# Editing a nanobody against a BioF2-like acetyltransferase domain

The target is a BioF2-like acetyltransferase domain-containing protein from Lachnospiraceae.

Target sequence: MIDVCYQKKFFQKFSLKVNQIWYPGAVSVSELLRQRRRADILFVHGVPFEQTKGRFCGWQEYHTCMNDITRPEEEMLAAVNKAVRYQFRRSEKDQLEVQFYTKTDIAQSPELMDTFAKLYERMYQSKGSDTKLNVSAVQKYLEADAILFSAVWHEGEMLVFHSYICDATDARLLHSASCFREESADQSMIGRANKRLHWEDILYFKKKGLLRYDWGGISDFDNPNGIDEFKLKFGGDKITYYNVFAGNTLSGKLAVTAMKLLKRVN

Starting nanobody, numbered sequentially along its chain: QVQLQESGGGLVQAGGSLRLSCAASGSISSSNAMGWYRQAPGKQREFVAISTGEVERYAGSVKGRFTISRDNAKNTVYLQMNSLEPEDTAVYYCNVYQGLRYYWGQGTQVTVSA

Backbone model:
Amino acid sequence: MIDVCYQKKFFQKFSLKVNQIWYPGAVSVSELLRQRRRADILFVHGVPFEQTKGRFCGWQEYHTCMNDITRPEEEMLAAVNKAVRYQFRRSEKDQLEVQFYTKTDIAQSPELMDTFAKLYERMYQSKGSDTKLNVSAVQKYLEADAILFSAVWHEGEMLVFHSYICDATDARLLHSASCFREESADQSMIGRANKRLHWEDILYFKKKGLLRYDWGGISDFDNPNGIDEFKLKFGGDKITYYNVFAGNTLSGKLAVTAMKLLKRVN
Amino acid sequence: QVQLQESGGGLVQAGGSLRLSCAASGSISSSNAMGWYRQAPGKQREFVAISTGEVERYAGSVKGRFTISRDNAKNTVYLQMNSLEPEDTAVYYCNVYQGLRYYWGQGTQVTVSA
Repeated sequence: MIDVCYQKKFFQKFSLKVNQIWYPGAVSVSELLRQRRRADILFVHGVPFEQTKGRFCGWQEYHTCMNDITRPEEEMLAAVNKAVRYQFRRSEKDQLEVQFYTKTDIAQSPELMDTFAKLYERMYQSKGSDTKLNVSAVQKYLEADAILFSAVWHEGEMLVFHSYICDATDARLLHSASCFREESADQSMIGRANKRLHWEDILYFKKKGLLRYDWGGISDFDNPNGIDEFKLKFGGDKITYYNVFAGNTLSGKLAVTAMKLLKRVN
Repeated sequence: QVQLQESGGGLVQAGGSLRLSCAASGSISSSNAMGWYRQAPGKQREFVAISTGEVERYAGSVKGRFTISRDNAKNTVYLQMNSLEPEDTAVYYCNVYQGLRYYWGQGTQVTVSA
């Protein structure tokens, strides 16, 4: 179970304390509420439908893709799309350096967070968005020892990074960013680097004894976009789970009620 | 459906030892990960140990004191708990992982007196 708290703005005005809880396992939403939590509202991710019921609770259905990383590596590789497996072999010629960064590694090299944030921002700027990395939320996951970063370097430049929120058994893709270059050959190399990094991440978590790799969402199972199709090429399974938004304080209960009235949640 | 039965809990003095057992029923194999979690009064359920069949891993608070092992012929996982401390007092839960799903036992109480 991943369990962090941070302040979040609601309706552009009200700052509430949110308890983000990922993969609570057998711990029910009702039990989480009984545990004297100080947050105004709980965001409980990865629960079955039976946990969506409750006074001052809202919910969303969530679609994702998950890999069972307990399978033998050879079986996992055989389940990967043939063209993607070819890209893994091609990437061996690109002189790529794969690195993993724990809480300790980031503390020893504080400039890494700035590098991640800049790459993330530049990628979204190239797509016409002002989206930025939420460094304050990332810091809460770092404090909880619940986030891992990975990157591909080439000739001293970071081409790609991924971040995962994780507990003892589950890793969930949180951020993915690639650099942009105009040259077609460079774009092909960066595309190979990104595919290889996802595979290296899976092997990293398998070696650490984790059990599930969550791709962090599929927008539509029936009409997948290019990102959805990419994620589905790695031999994972389509999974539906539920996210619950549970009011804990009076302010949190009002916020959940407002979210339901505005049809932001069910 | 996988069903889990924990046993071996009880009262022990600080510095003592206990061995927990968890027998799994249903269709499981040596490739199915099995593990232990615990929940102390007023605290969150926390990871203790896991065996994937290839990798064994421990929470930092129990490393060097607790040992996970398994008997695949009996579909049973064990937790050998040595050098027990009052802070180890909790309900201990077994789990098994199969087919992207977790199955949980009902728990066994361990109480460590000063």

Every structure and binding outcome here is a computational estimate, and none has been measured.

## The CDR1 and CDR2 loops

We begin in the binder's CDR2 with p.Arg57His, and computed binding goes down. Arg57 rests against target Ala168 and hydrogen-bonds to the backbones of Ala168 and Lys208. Histidine keeps the Ala168 contact but gives up the hydrogen bonding, which probably explains the drop. The starting design remains the parent.

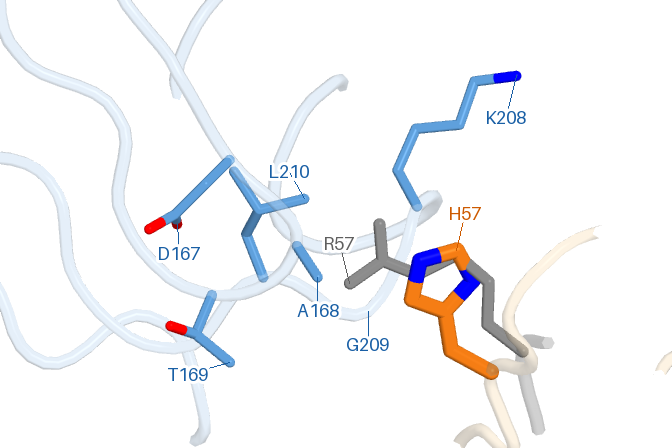
Here is p.Arg57His near target Ala168 and Lys208, with the old side chain gray, the new one orange and target residues blue. Here and below, any dashes link polar atoms that lie close in one sampled model; the text goes by what most predictions agree on, which may be fewer bonds.

The next mutant combines p.Ile28Thr and p.Asn32Arg in CDR1 and is expected to enhance affinity. Neither original residue touches the target consistently, nor does Thr28. Arg32, though, lies against target Thr70 and forms a salt bridge with Asp68, while binder Arg57 loses its bond to Lys208. The new charge pair is a plausible cause, but the edits are not tested separately. Both go forward.

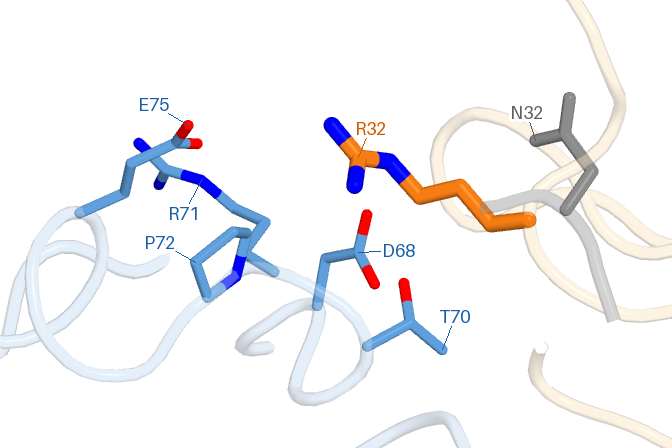
The p.Asn32Arg edit beside target Asp68, Thr70 and Glu75.

Back in CDR2, p.Arg57Asn is predicted to be beneficial. The parent's arginine now engages only target Ala168. Asparagine leaves that residue and hydrogen-bonds to the Lys208 backbone, suggesting that a compact, neutral amide suits this spot. This mutant becomes the parent.

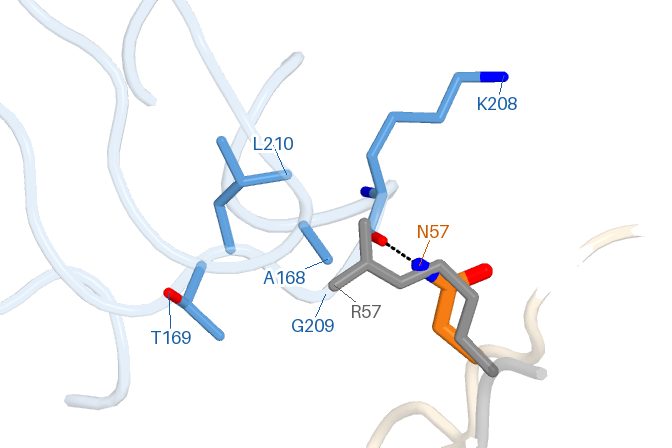
The p.Arg57Asn edit with target Ala168 and Lys208.

## Around target Leu211 and the neighboring lysines

With p.Tyr97Asp in CDR3, computed binding goes down sharply. Tyr97 covers target Asp68, Thr70, Leu211 and Arg212, hydrogen-bonding to Asp68 and the Leu211 backbone. Aspartate still touches Leu211 and forms a salt bridge with Arg212, but the rest goes, and binder Leu100 loses Met66 and Asp68. A charge pair apparently cannot pay for putting a carboxylate against this partly hydrophobic surface.

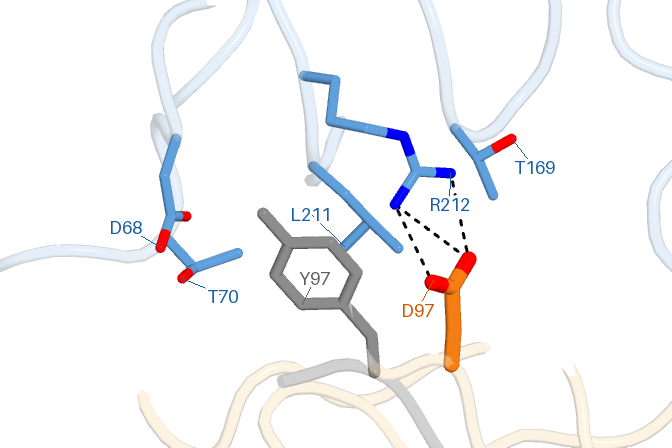
The p.Tyr97Asp edit among target Asp68, Thr70, Leu211 and Arg212.

Together, the CDR2 edits p.Glu54Asp and p.Val55Ala are expected to reduce affinity. Aspartate preserves the glutamate's salt bridge with target Lys206. Val55 sits against Lys207 and Gly209, whereas alanine only grazes that stretch. Binder Arg32 gains a salt bridge with Glu75, and Tyr102 loses some contact with Asp170. Thinner packing may be the cost, though we cannot separate the edits, and we keep neither.

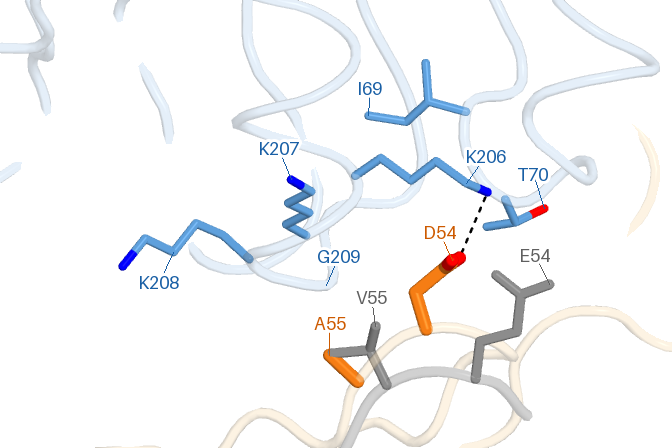
The p.Glu54Asp and p.Val55Ala edits along target Lys206 to Gly209.

Now take p.Ala33Val in CDR1 with p.Gly99Arg in CDR3: the prediction is deleterious. Like alanine, Val33 touches target Leu211, and it also reaches Thr70, which binder Arg32 no longer contacts. Arg99 only brushes Asp68, where glycine had no lasting contact. Valine may be displacing its neighbor, or losing a flexible glycine may strain CDR3. The parent stands.

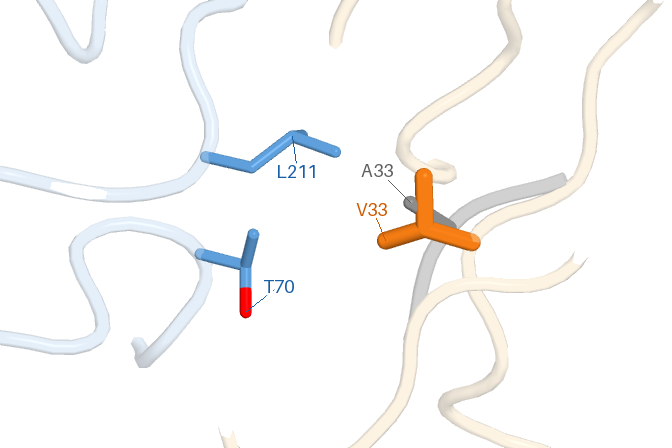
The p.Ala33Val edit next to target Thr70 and Leu211.

Pairing p.Ile50Leu in CDR2 with p.Tyr97Trp is expected to reduce affinity greatly. Residue 50 contacts target Leu211 either way. Tryptophan retains most of tyrosine's contacts but loses the hydrogen bond to the Leu211 backbone. Nearby, binder Leu100 loses its bond to Arg212, and Tyr102 its bond to Asp170. Perhaps the larger ring unsettles CDR3, although the leucine could also contribute.

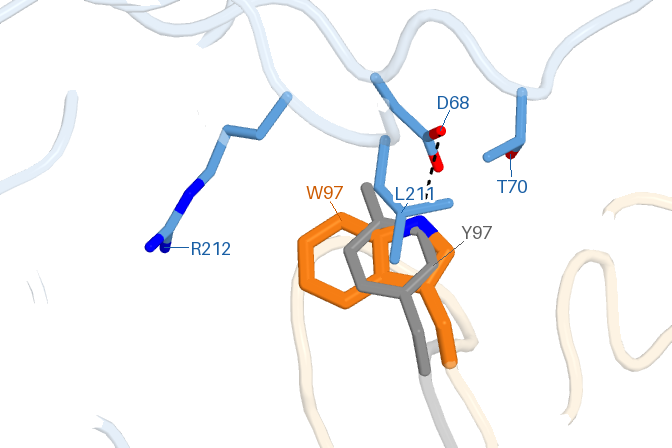
The p.Tyr97Trp edit facing target Asp68, Thr70, Leu211 and Arg212.

For p.Gly53Asp in CDR2 plus p.Tyr97Leu, computed binding goes up. Residue 53 makes no persistent target contact before or after. Leu97 gives up tyrosine's hydrogen bonds and touches just target Leu211 and Arg212, so those bonds are evidently dispensable. Binder Arg32 gains Pro72 and a salt bridge with Glu75, while Val55, Leu100 and Tyr102 each shed some contact. A smaller hydrophobic residue may let the loops settle better, but neither edit is isolated. Both enter the parent.

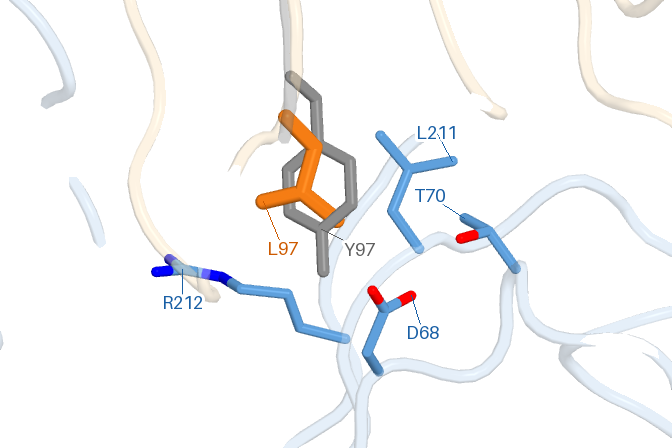
The p.Tyr97Leu edit with target Asp68, Thr70, Leu211 and Arg212.

The p.Asn57Asp mutant is predicted to be strongly deleterious. Asn57 hydrogen-bonds to the backbone of target Lys208; with aspartate, the complex cannot be placed reliably, so we have no new contacts to read. If the asparagine donates to a backbone carbonyl, a carboxylate could not take over that job, despite its similar shape.

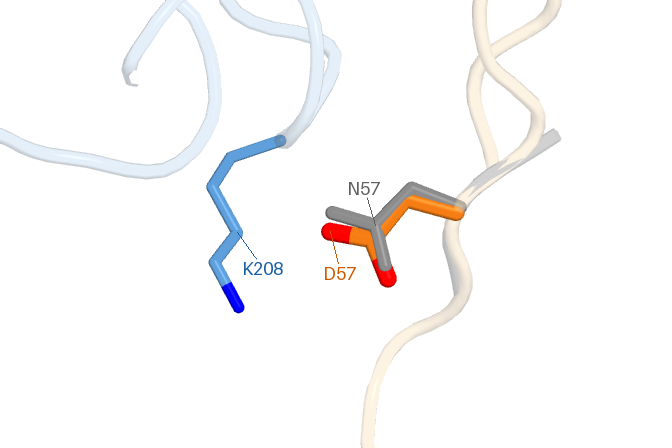
The p.Asn57Asp edit near target Lys208, with the mutant laid onto the parent's pose.

## CDR3 on either side of target Arg212

Moving along CDR3, p.Leu100Tyr is predicted to be neutral. Leucine lies against target Met66, Asp68, Arg212 and Asp237, and its backbone hydrogen-bonds to Arg212. Tyrosine keeps that bond, trades Arg212 packing for Asn67 and Ile239, and adds hydrogen bonds to Asp237 and the Met66 and Asp68 backbones. These may merely replace bonds to water. We keep leucine.

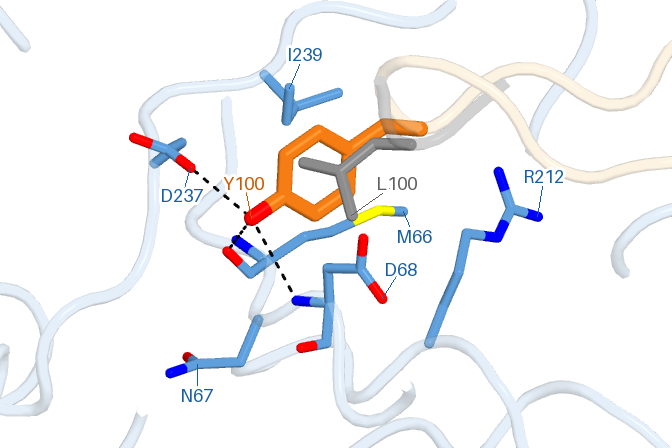
The p.Leu100Tyr edit among target Met66, Asp68, Arg212, Asp237 and Ile239.

Computed binding goes down steeply with p.Tyr102Glu. Tyr102 hydrogen-bonds to target Thr169 and Asp170 and lies across Asp170, Leu211 and Arg212. Glutamate engages only Arg212, including a salt bridge, while binder Leu97 and Leu100 lose interactions with that arginine. It cannot replace tyrosine as a hydrogen-bond donor, and Asp170 may repel it.

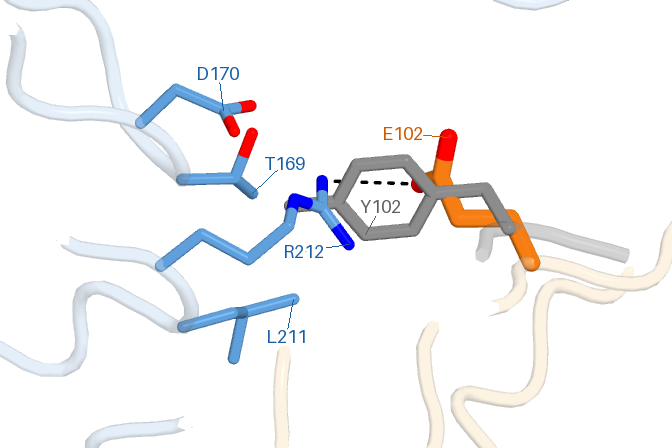
The p.Tyr102Glu edit beside target Thr169, Asp170 and Arg212.

The opposite charge, p.Tyr102Lys, leaves computed binding about unchanged. Lysine loses target Leu211 but keeps a hydrogen bond to Thr169 and forms a salt bridge with Asp170. Binder Tyr37 also bonds to Thr169. Serving tyrosine's polar partners seems to offset sitting near the like-charged Arg212. The parent keeps its tyrosine.

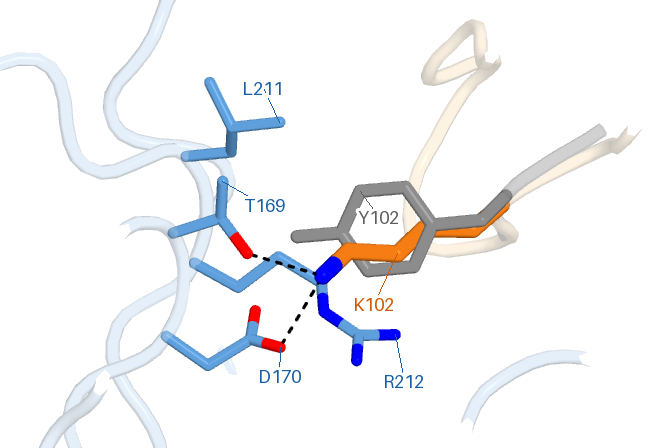
The p.Tyr102Lys edit between target Thr169, Asp170 and Arg212.

Next comes p.Tyr102Ile, with a large expected reduction in affinity. Isoleucine touches target Thr169, Leu211 and Arg212 but cannot reproduce tyrosine's hydrogen bonds. The nanobody shifts, and its Arg32 loses Thr70 and Pro72 while Ala33 leaves Leu211. Hydrophobic contact alone appears insufficient here.

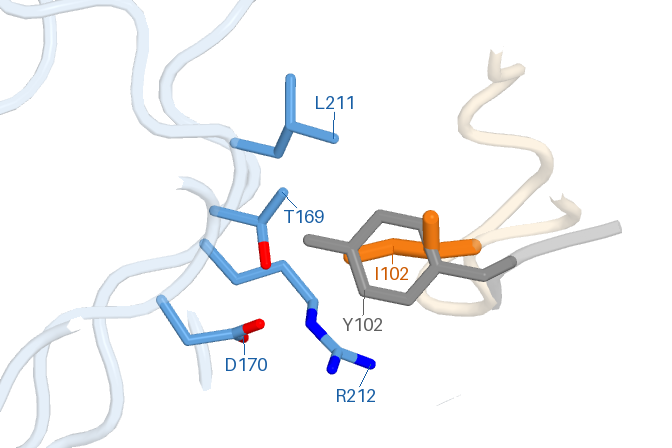
The p.Tyr102Ile edit with target Thr169, Asp170, Leu211 and Arg212.

## The loops converging on target Leu211

Combining p.Ala33Ile and p.Leu97Arg is predicted to be highly deleterious. In the parent, both positions touch target Leu211, and Leu97 also meets Arg212. The mutant yields no trustworthy arrangement, so contacts cannot explain it. Crowding at 33 and a positive charge beside Arg212 are both possibilities.

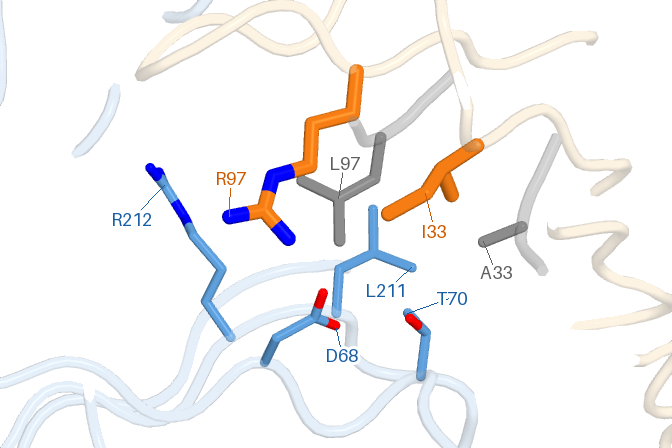
The p.Ala33Ile and p.Leu97Arg edits near target Leu211 and Arg212.

When p.Thr52Asn in CDR2 accompanies p.Tyr102Ser, computed binding goes far down. Thr52 only skims target Gly209 and Leu211, whereas asparagine hydrogen-bonds to the Thr70 backbone. Serine loses tyrosine's bonds to Thr169 and Asp170 and hardly reaches Leu211 or Arg212. The binder shifts, bringing its Arg32 near the like-charged Arg71. Serine is probably too short, though the asparagine may share responsibility.

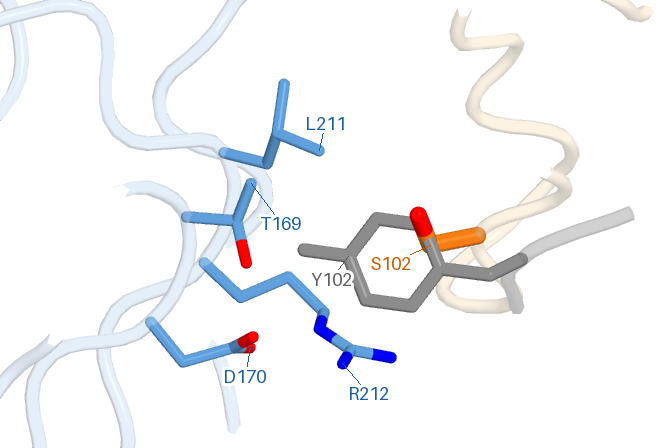
The p.Tyr102Ser edit facing target Thr169, Asp170, Leu211 and Arg212.

On its own, p.Ala33Tyr is expected to reduce affinity substantially. Tyrosine contacts target Leu211 just as alanine does, but the neighbors suffer: binder Ile50 loses Leu211, Phe47 loses Ala168, and Tyr102 loses its hydrogen bond to Thr169. The ring probably acts as a wedge where there is little room.

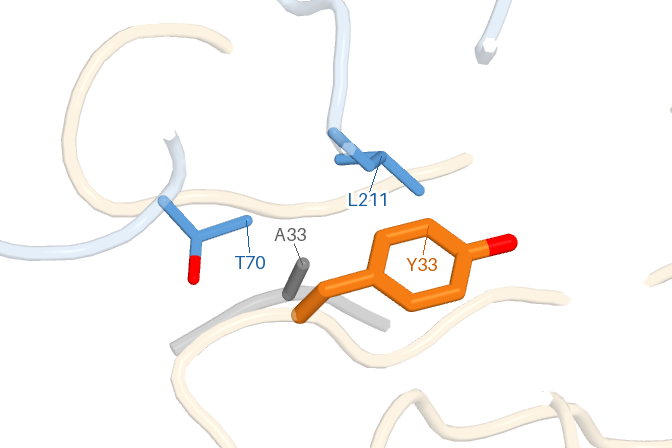
The p.Ala33Tyr edit beside target Thr70 and Leu211.

## The interface as a whole

The best design carries p.Ile28Thr, p.Asn32Arg, p.Gly53Asp, p.Arg57Asn and p.Tyr97Leu. Its computed binding is far above that of the starting nanobody, and its interface is modelled with confidence.

Final sequence: QVQLQESGGGLVQAGGSLRLSCAASGSTSSSRAMGWYRQAPGKQREFVAISTDEVENYAGSVKGRFTISRDNAKNTVYLQMNSLEPEDTAVYYCNVLQGLRYYWGQGTQVTVSA

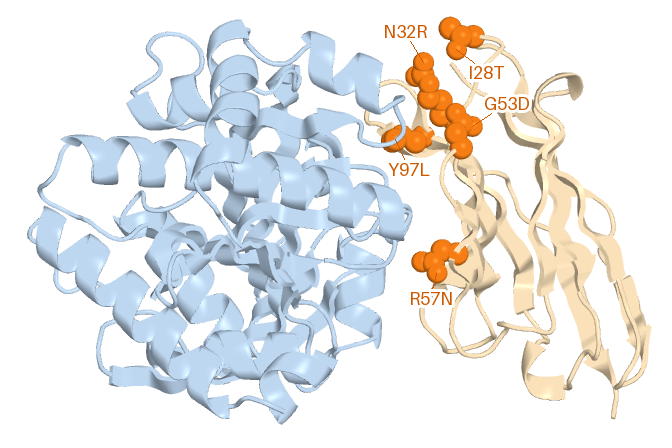
The whole final complex, with the target pale blue, the binder pale orange and the changed side chains as orange spheres.

So what does this target want? The predictions favor a snug hydrophobic cluster around its Leu211, built from binder Ala33, Ile50 and Leu97. Every mutant with a larger residue at 33, or a charge or tryptophan at 97, fares worse, though most carry another edit too.

Beside target Arg212, they favor a long hydrogen-bond donor at binder position 102, tyrosine or lysine, that reaches Thr169 and Asp170. Short, acidic or purely hydrophobic side chains are best avoided there. Position 100 accepts leucine or tyrosine, with its backbone bonded to Arg212.

Around that center, the favored design sets binder Arg32 against target Thr70 to Pro72 and pairs it with Glu75, while Glu54 meets Lys206. Position 57 favors asparagine bonded to the Lys208 backbone, and disfavors aspartate. Framework Gln44, Phe47 and Trp104 add contacts with target Asp3, Ala168 and Ala26, respectively. Above all, the predictions favor side chains that leave their neighbors' contacts intact over those that simply add bulk or a salt bridge.